Scientist: The binder covers a helical surface of a predicted transcriptional regulator, with hydrophobic side chains flanked by charged ones. The target, possibly one domain of the protein, is: MSSRKIKNVDLFNDALISERRKQTILTSALLENLANIIIARALCVKESVELLRQESDKIQNQINQ

The starting binder is a nanobody, numbered sequentially along its chain: QVKLQESGGGLVQPGGSLRLSCASSVPINSSIVLGWYRQAPGKQRELVAGIFPSGRTFYADSVKGRFTISRDDAKNTVFLQMNSLTTEDTAVYYCNALVIRGYSGDDYWGQGTQVTVSS

Structure prediction before any mutation:
Amino acid sequence: MSSRKIKNVDLFNDALISERRKQTILTSALLENLANIIIARALCVKESVELLRQESDKIQNQINQ
Amino acid sequence: QVKLQESGGGLVQPGGSLRLSCASSVPINSSIVLGWYRQAPGKQRELVAGIFPSGRTFYADSVKGRFTISRDDAKNTVFLQMNSLTTEDTAVYYCNALVIRGYSGDDYWGQGTQVTVSS
Repeated sequence: MSSRKIKNVDLFNDALISERRKQTILTSALLENLANIIIARALCVKESVELLRQESDKIQNQINQ
Repeated sequence: QVKLQESGGGLVQPGGSLRLSCASSVPINSSIVLGWYRQAPGKQRELVAGIFPSGRTFYADSVKGRFTISRDDAKNTVFLQMNSLTTEDTAVYYCNALVIRGYSGDDYWGQGTQVTVSS
């Protein structure tokens, strides 16, 4: 493997790690926000389930973007 | 468009304390996850601490109980209180703002402040 190819693999791996970190934090922040909505609005179990499923649908809608 | 400026780094003896500050050019609000990261020579940048818009915090295992992240929204500033420092904490410390936009986000990084722990 040439030294140029090794550099390109390292750059790609660094970018992948940075993107994974960002997506992890975004997912955690989404869950924090949903938990706060449930508490702040005193949602019942049925409403909370509906909120979670609506959020799941919104996330799936990002697949083709 | 978010500018972050760290301050408070320096040279400290093992067992000592330092307080890092990071001033943000924009309001710290419900759309931003703030964090501190560090990079030692020859190592990858690693998470140190973060704080969600809700105020809930998270920490790397190596700093739990010794470091505290906090924020002052009125001053657009995030802090890292570092206690019981060891030479393993020597690194450049970076402030990060992850600005949430729907289901994605934009990272903004400060230029870093050096922390050196030496006996």

Colleague: Every structure and binding effect here is a prediction from modelled interfaces, not a measurement. Each candidate mutates the template, the best design so far, and is compared with it.

Scientist: What about S104D+D107W in the binder's CDR3? S104 grazes the target's L26, and D107 forms a salt bridge with its R21.

Colleague: The pair is expected to hurt, so the starting design remains the template. D104 still only grazes L26. W107 rests against the target's I17, K22 and I25, but the salt bridge goes, as do the framework Y37's hydrogen bond to R21 and some hydrophobic contact. The new packing probably cannot repay those losses.

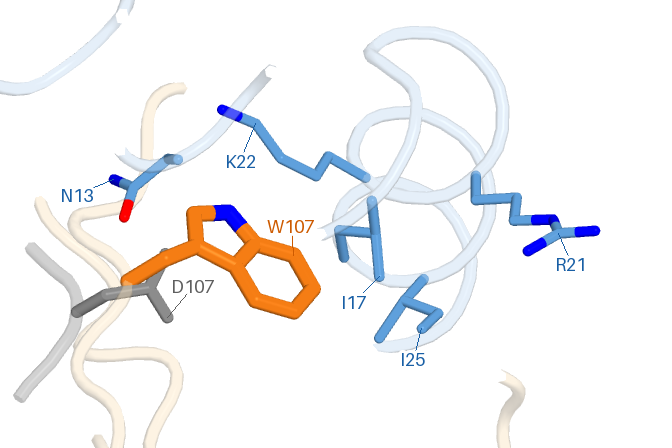
D107W is shown near the target's I17, R21, K22 and I25, with the old side chain gray, the new one orange and target residues blue. Throughout, dashed lines are the polar contacts of just the one model drawn; only those that persist from model to model count as bonds in the text.

Scientist: And F52V+G105P? F52 in CDR2 lies against the target's S28, A29 and E32, while the backbone of G105 in CDR3 hydrogen-bonds to its K22.

Colleague: The calculation strongly disfavors them, and no reliable binding arrangement emerges. Valine covers less surface than phenylalanine and proline restricts the backbone, so either could be responsible.

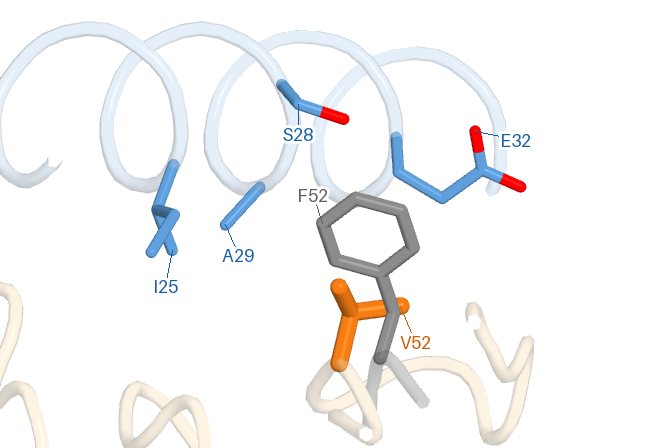
F52V is shown with the target's S28, A29 and E32.

Scientist: How does N96K+Y103D fare in CDR3? N96 brushes the target's R21. Y103 sits among its L30, E55, K58, I59 and Q62, hydrogen-bonding to E55.

Colleague: It underperforms badly in silico, with the binder's placement uncertain. Plausibly, lysine is repelled by R21, while aspartate removes the ring and brings negative charge toward E55.

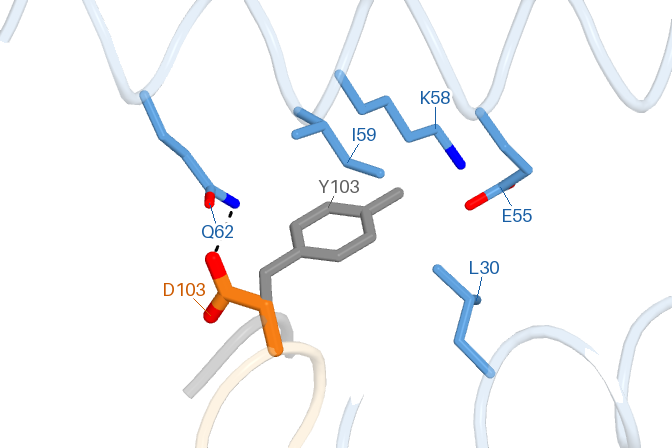
Y103D is shown with the target's L30, E55, K58, I59 and Q62.

Scientist: Take R56N+G105W. R56 in CDR2 lies against the target's E32 and forms a salt bridge with it, and G105 has its backbone bond to K22.

Colleague: The predicted effect is strongly negative, and the model finds no convincing fit. Asparagine lacks the charge to pair with E32, and tryptophan may crowd a loop that runs close to the target.

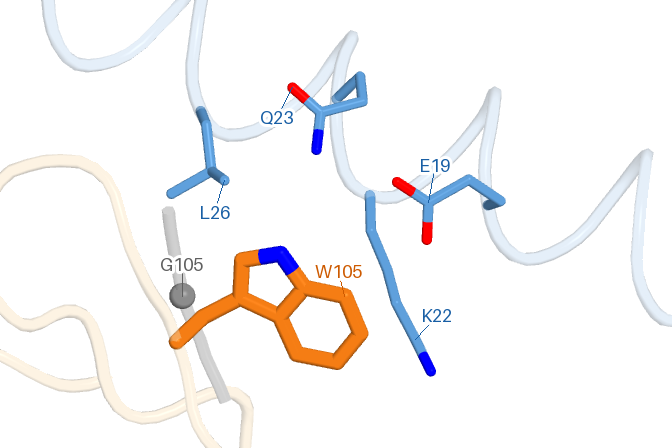
G105W is shown with the target's E19, K22, Q23 and L26.

Scientist: What of Y103H+D107W, replacing the ring bonded to the target's E55 and the acid paired with its R21?

Colleague: That is predicted to destabilize the complex greatly. H103 keeps the hydrogen bond and most of tyrosine's neighbors, and W107 again meets I17, K22 and I25. But the binder shifts, the salt bridge disappears, its Y37 leaves R21 and its V33 leaves I25. Losing the hold on R21 may be much of the cost.

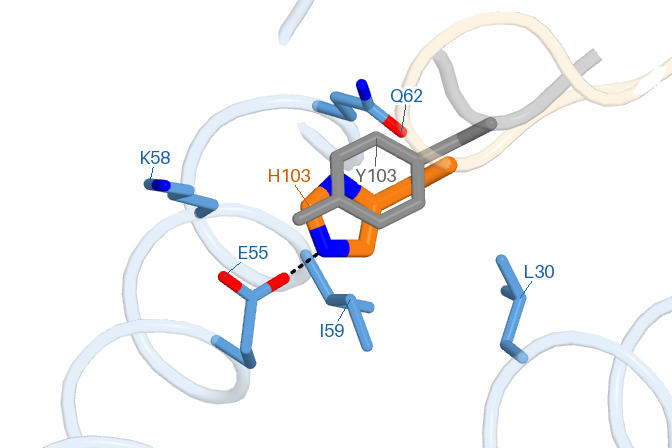
Y103H is shown with the target's L30, E55, K58, I59 and Q62.

Scientist: Suppose those same residues, touching the target's E55 region and R21, change through Y103A+D107L.

Colleague: This is expected to hurt severely, and no dependable complex is modelled. Alanine cannot fill the ring's space and leucine cannot pair with arginine, so both ends of CDR3's footprint probably suffer.

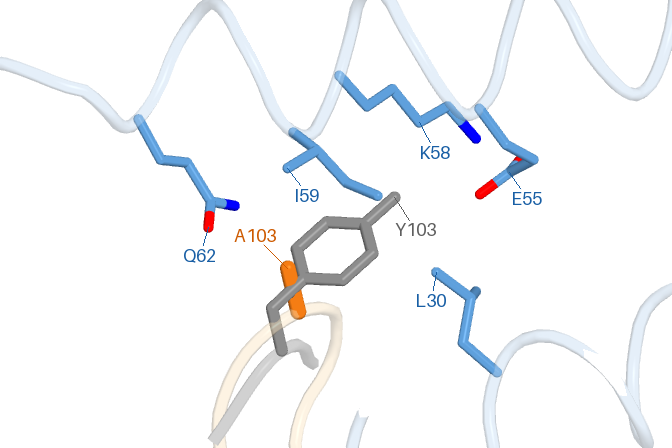
Y103A is shown with the target's L30, E55, K58, I59 and Q62.

Scientist: How about V33A+G105Y? V33 in CDR1 touches the target's I25, and G105 bonds to its K22.

Colleague: They are heavily disfavored by the calculation, which leaves the binder's position unresolved. Alanine may fall short of I25, and tyrosine may be too bulky for the glycine's place.

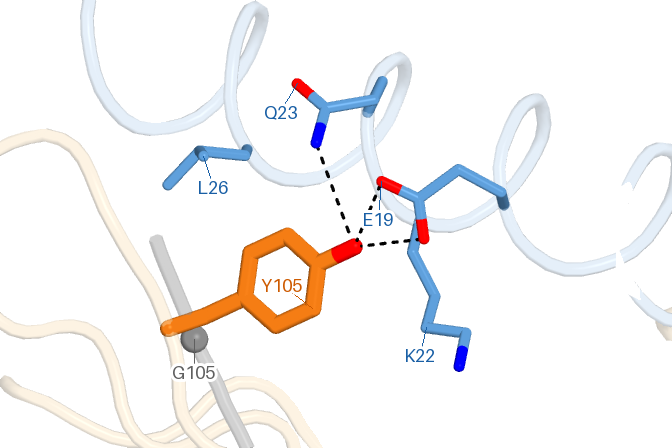
G105Y is shown with the target's E19, K22, Q23 and L26.

Scientist: And F52A+N96D? F52 covers the target's S28, A29 and E32, while N96 just reaches its R21.

Colleague: The candidate underperforms by a wide margin in silico, without a trustworthy structure. An acid near R21 looks reasonable, so I suspect the missing ring, though the mutations cannot be separated.

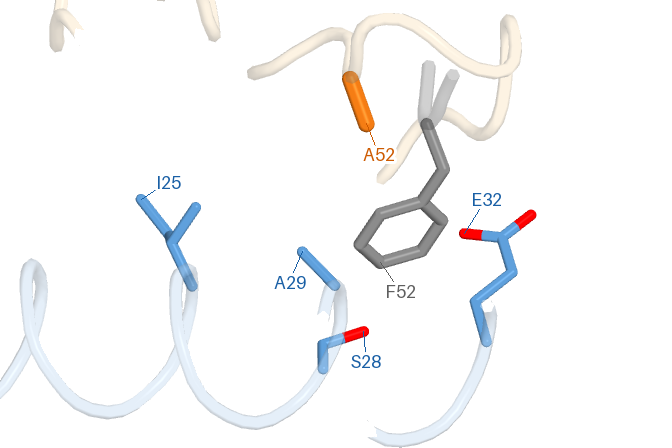
F52A is shown with the target's S28, A29 and E32.

Scientist: Consider R56P+Y103R. R56 pairs with the target's E32, and Y103 spans its L30 and I59 while bonding to E55.

Colleague: A large destabilization is predicted, with no clear docking. Proline gives up the salt bridge. Arginine could in principle pair with E55, but it also approaches the positive K58 and probably suits the hydrophobic neighbors less well.

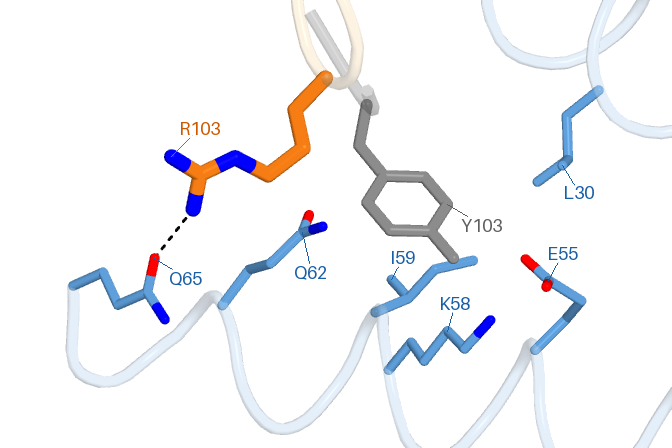
Y103R is shown with the target's L30, E55, K58, I59 and Q62.

Scientist: What happens with L98S+G105S? L98 in CDR3 nestles against the target's K22, I25 and L26, and G105 bonds to that same K22.

Colleague: The predicted effect is sharply negative, and the contacts cannot be placed reliably. Serine is small and polar, likely a poor substitute for leucine on this greasy patch. Whether serine alone is tolerated at 105 remains open.

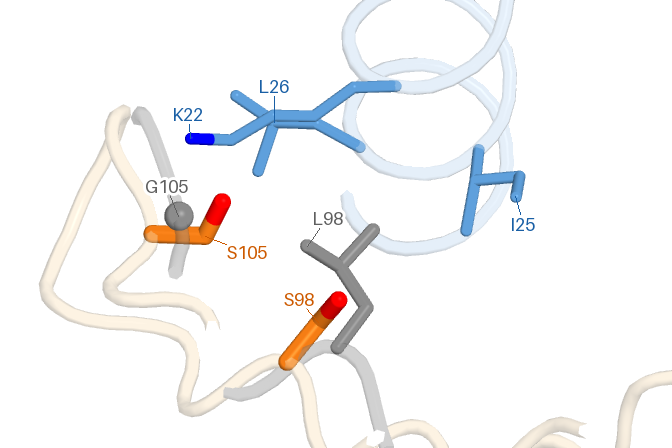
L98S+G105S is shown with the target's K22, I25 and L26.

Scientist: Then F52E+Y103K, changing the rings that rest by the target's A29 and L30?

Colleague: These are expected to hurt a great deal, and the model settles on no credible arrangement. Both broad aromatic surfaces give way to flexible charged chains, and the glutamate may also repel the target's E32.

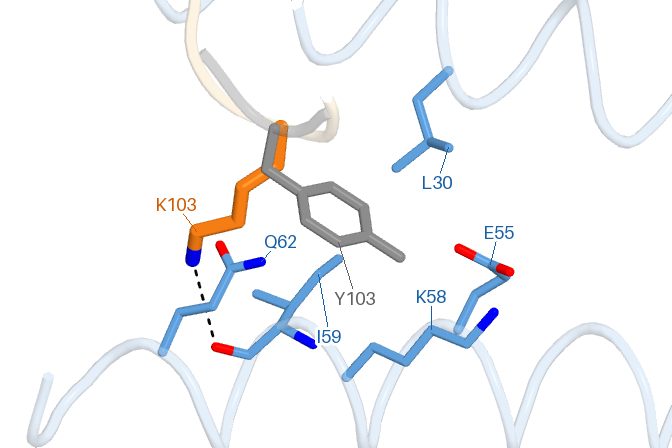
Y103K is shown with the target's L30, E55, K58, I59 and Q62.

Scientist: How does L98S+D107Q do? L98 meets the target's K22, I25 and L26, and D107 pairs with its R21.

Colleague: The calculation disfavors it strongly, again without a dependable fit. Glutamine can hydrogen-bond but has no charge, so the binder probably loses a salt bridge along with leucine's packing.

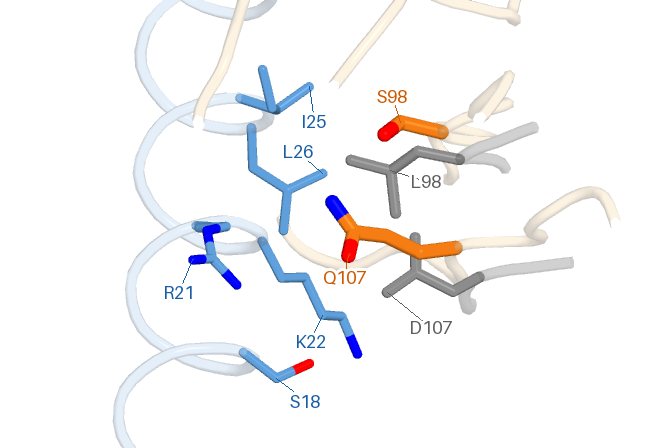
L98S+D107Q is shown with the target's R21, K22, I25 and L26.

Scientist: What about S54G+G105I? S54 in CDR2 skims the target's E32 and N36, and G105 makes its backbone bond to K22.

Colleague: In silico, this underperforms markedly. G54 only skims N36. I105 presses against K22 and L26, but the backbone bond is gone and the binder's L98 loses L26. Its D107 and W109 gain contact with K22 and R21, respectively. Isoleucine seems to intrude on existing packing, so added contacts need not mean a better fit.

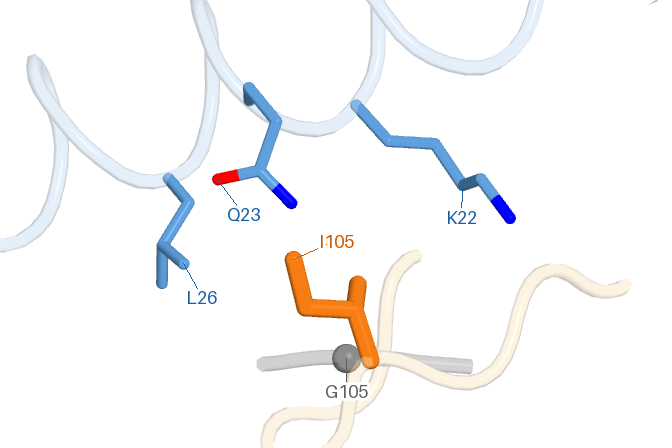
G105I is shown with the target's K22, Q23 and L26.

Scientist: And R56N+N96Q? R56 has its salt bridge to the target's E32, and N96 lightly touches its R21.

Colleague: The complex is predicted to be greatly destabilized. N56 hydrogen-bonds to E32, while Q96 has no lasting partner. The binder gains contacts with the target's D14 and I25, but its F52 leaves E32, Y103 packs less against E55, and D107 loses the R21 salt bridge. Losing both charge pairs likely outweighs the gains.

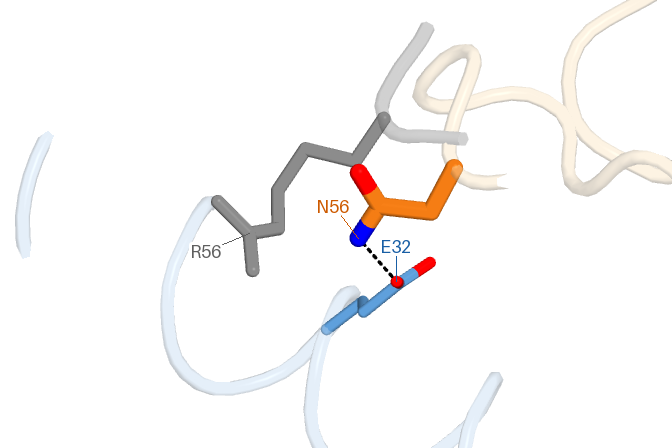
R56N is shown with the target's E32.

Scientist: Take S54K+Y103W. S54 is at the edge of the target's E32 and N36, and Y103 lies in the patch around its E55.

Colleague: The predicted effect is negative. K54 leans on N36, and the binder's F58 reaches I25. W103 keeps all of tyrosine's neighbors but lacks the hydrogen bond to E55, which suggests that aromatic bulk alone does not fully replace tyrosine.

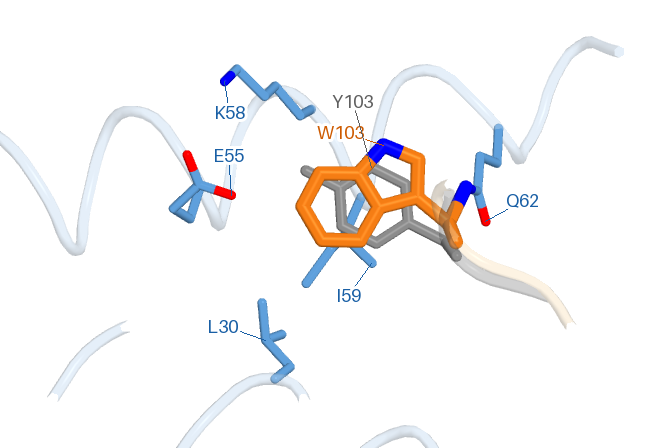
Y103W is shown with the target's L30, E55, K58, I59 and Q62.

Scientist: How about S31N+D107E? S31 in CDR1 has no regular contact with the target, and D107 pairs with its R21.

Colleague: The pair is expected to help and becomes the template. N31 also stays clear of the target. E107 keeps the salt bridge and adds contact with K22, so the longer acid is the likelier contributor, although an indirect effect of N31 is possible.

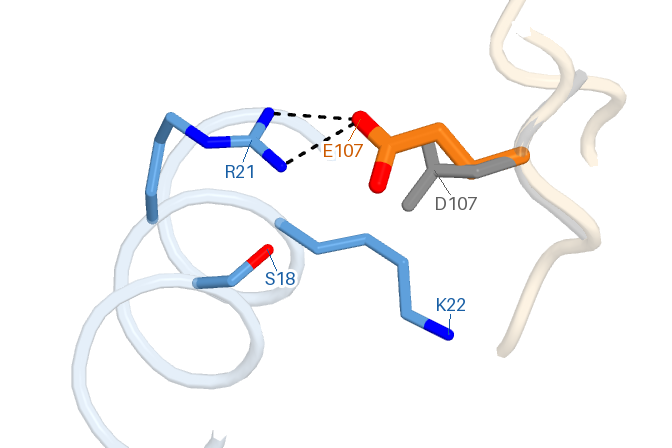
D107E is shown with the target's S18, R21 and K22.

Scientist: On that template, what of I28L+E107D? The binder's I28 in CDR1 has no consistent partner, and E107 engages the target's R21 and K22.

Colleague: This is disfavored by the calculation, so the template stands. L28 makes no lasting contact either. D107 retains the salt bridge but loses K22, which supports the value of glutamate's reach without isolating it.

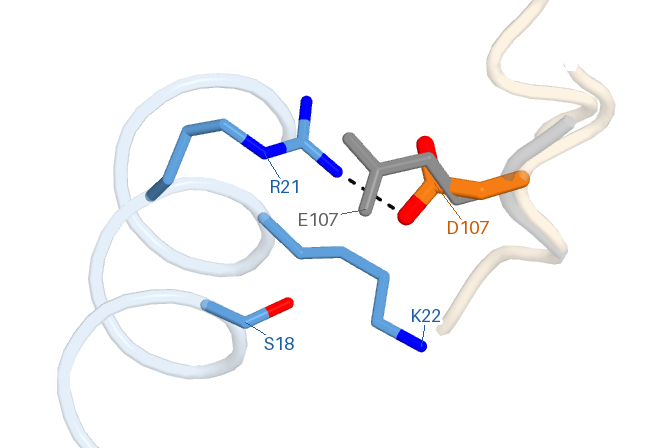
E107D is shown with the target's S18, R21 and K22.

Scientist: And S54G+S104D? In this template, S54 hydrogen-bonds to the target's E32, and S104 grazes its L26.

Colleague: The candidate outperforms in silico, and both mutations carry forward. G54 gives up the hydrogen bond and just brushes N36. D104 forms a salt bridge with K22 and a hydrogen bond to Q23, which probably outweigh its closeness to the negative E19. It made neither bond alongside W107, so its value seems to depend on context.

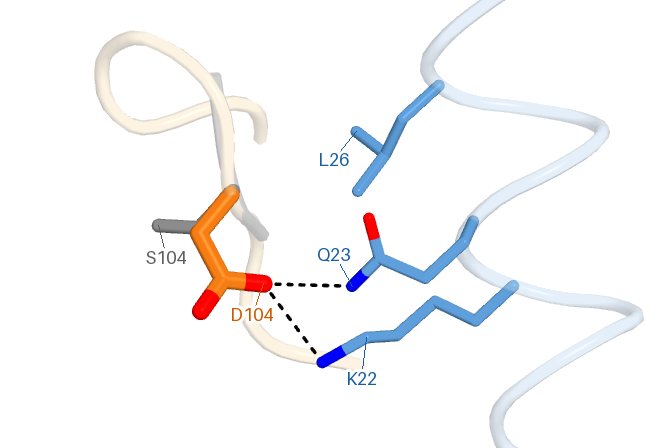
S104D is shown with the target's K22, Q23 and L26.

Scientist: What about R56N+E107M? R56 pairs with the target's E32, while E107 pairs with its R21 and touches K22.

Colleague: They are predicted to destabilize the complex substantially, and neither is kept. N56 still touches and hydrogen-bonds to E32, and M107 still touches K22. Yet both salt bridges vanish, along with the bond from the binder's Y37 to R21. Contact without complementary charge appears insufficient.

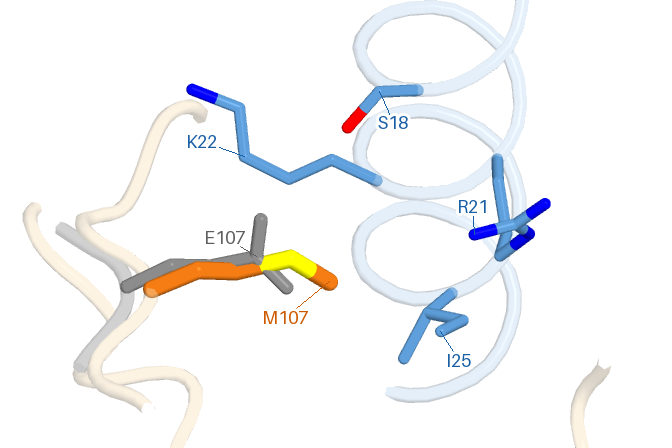
E107M is shown with the target's R21, K22 and I25.

Scientist: Which design comes out best overall?

Colleague: The one carrying S31N+S54G+S104D+D107E, which outperforms the start in silico and has a confidently modelled interface: QVKLQESGGGLVQPGGSLRLSCASSVPINSNIVLGWYRQAPGKQRELVAGIFPGGRTFYADSVKGRFTISRDDAKNTVFLQMNSLTTEDTAVYYCNALVIRGYDGDEYWGQGTQVTVSS

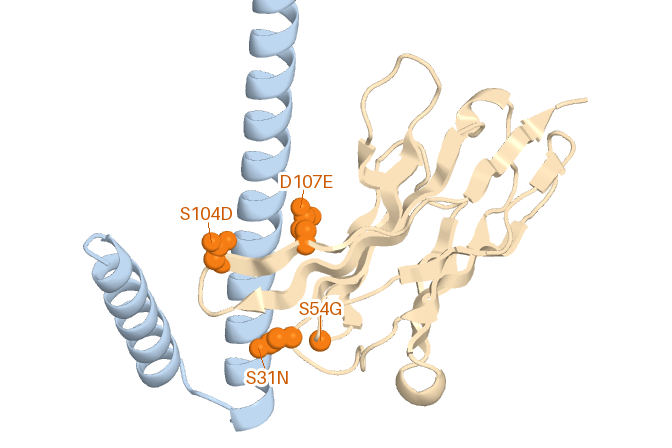
The whole final complex shows the target in pale blue and the binder in pale orange, with side chains that differ from the start as orange spheres.

Scientist: So what does this target want from a binder?

Colleague: The predictions favor hydrophobic packing bordered by matched charges. The binder's V33, L98 and I100 cover the target's I25 and L26 between them, and F52 lays a ring over S28 and A29. Tyrosine at 103 suits the L30 and I59 patch while bonding to E55, and glycine at 105 lets the backbone bond to K22.

The target's R21 is best served by glutamate at 107 together with Y37. Its E32 suits arginine at 56, and its K22 and Q23 can take aspartate at 104.

Mutations came in pairs, so individual roles remain inferences. Still, the predictions favor keeping those charges, and argue against shrinking the hydrophobic side chains, replacing either F52 or Y103 with a charged residue, or adding bulk at 105.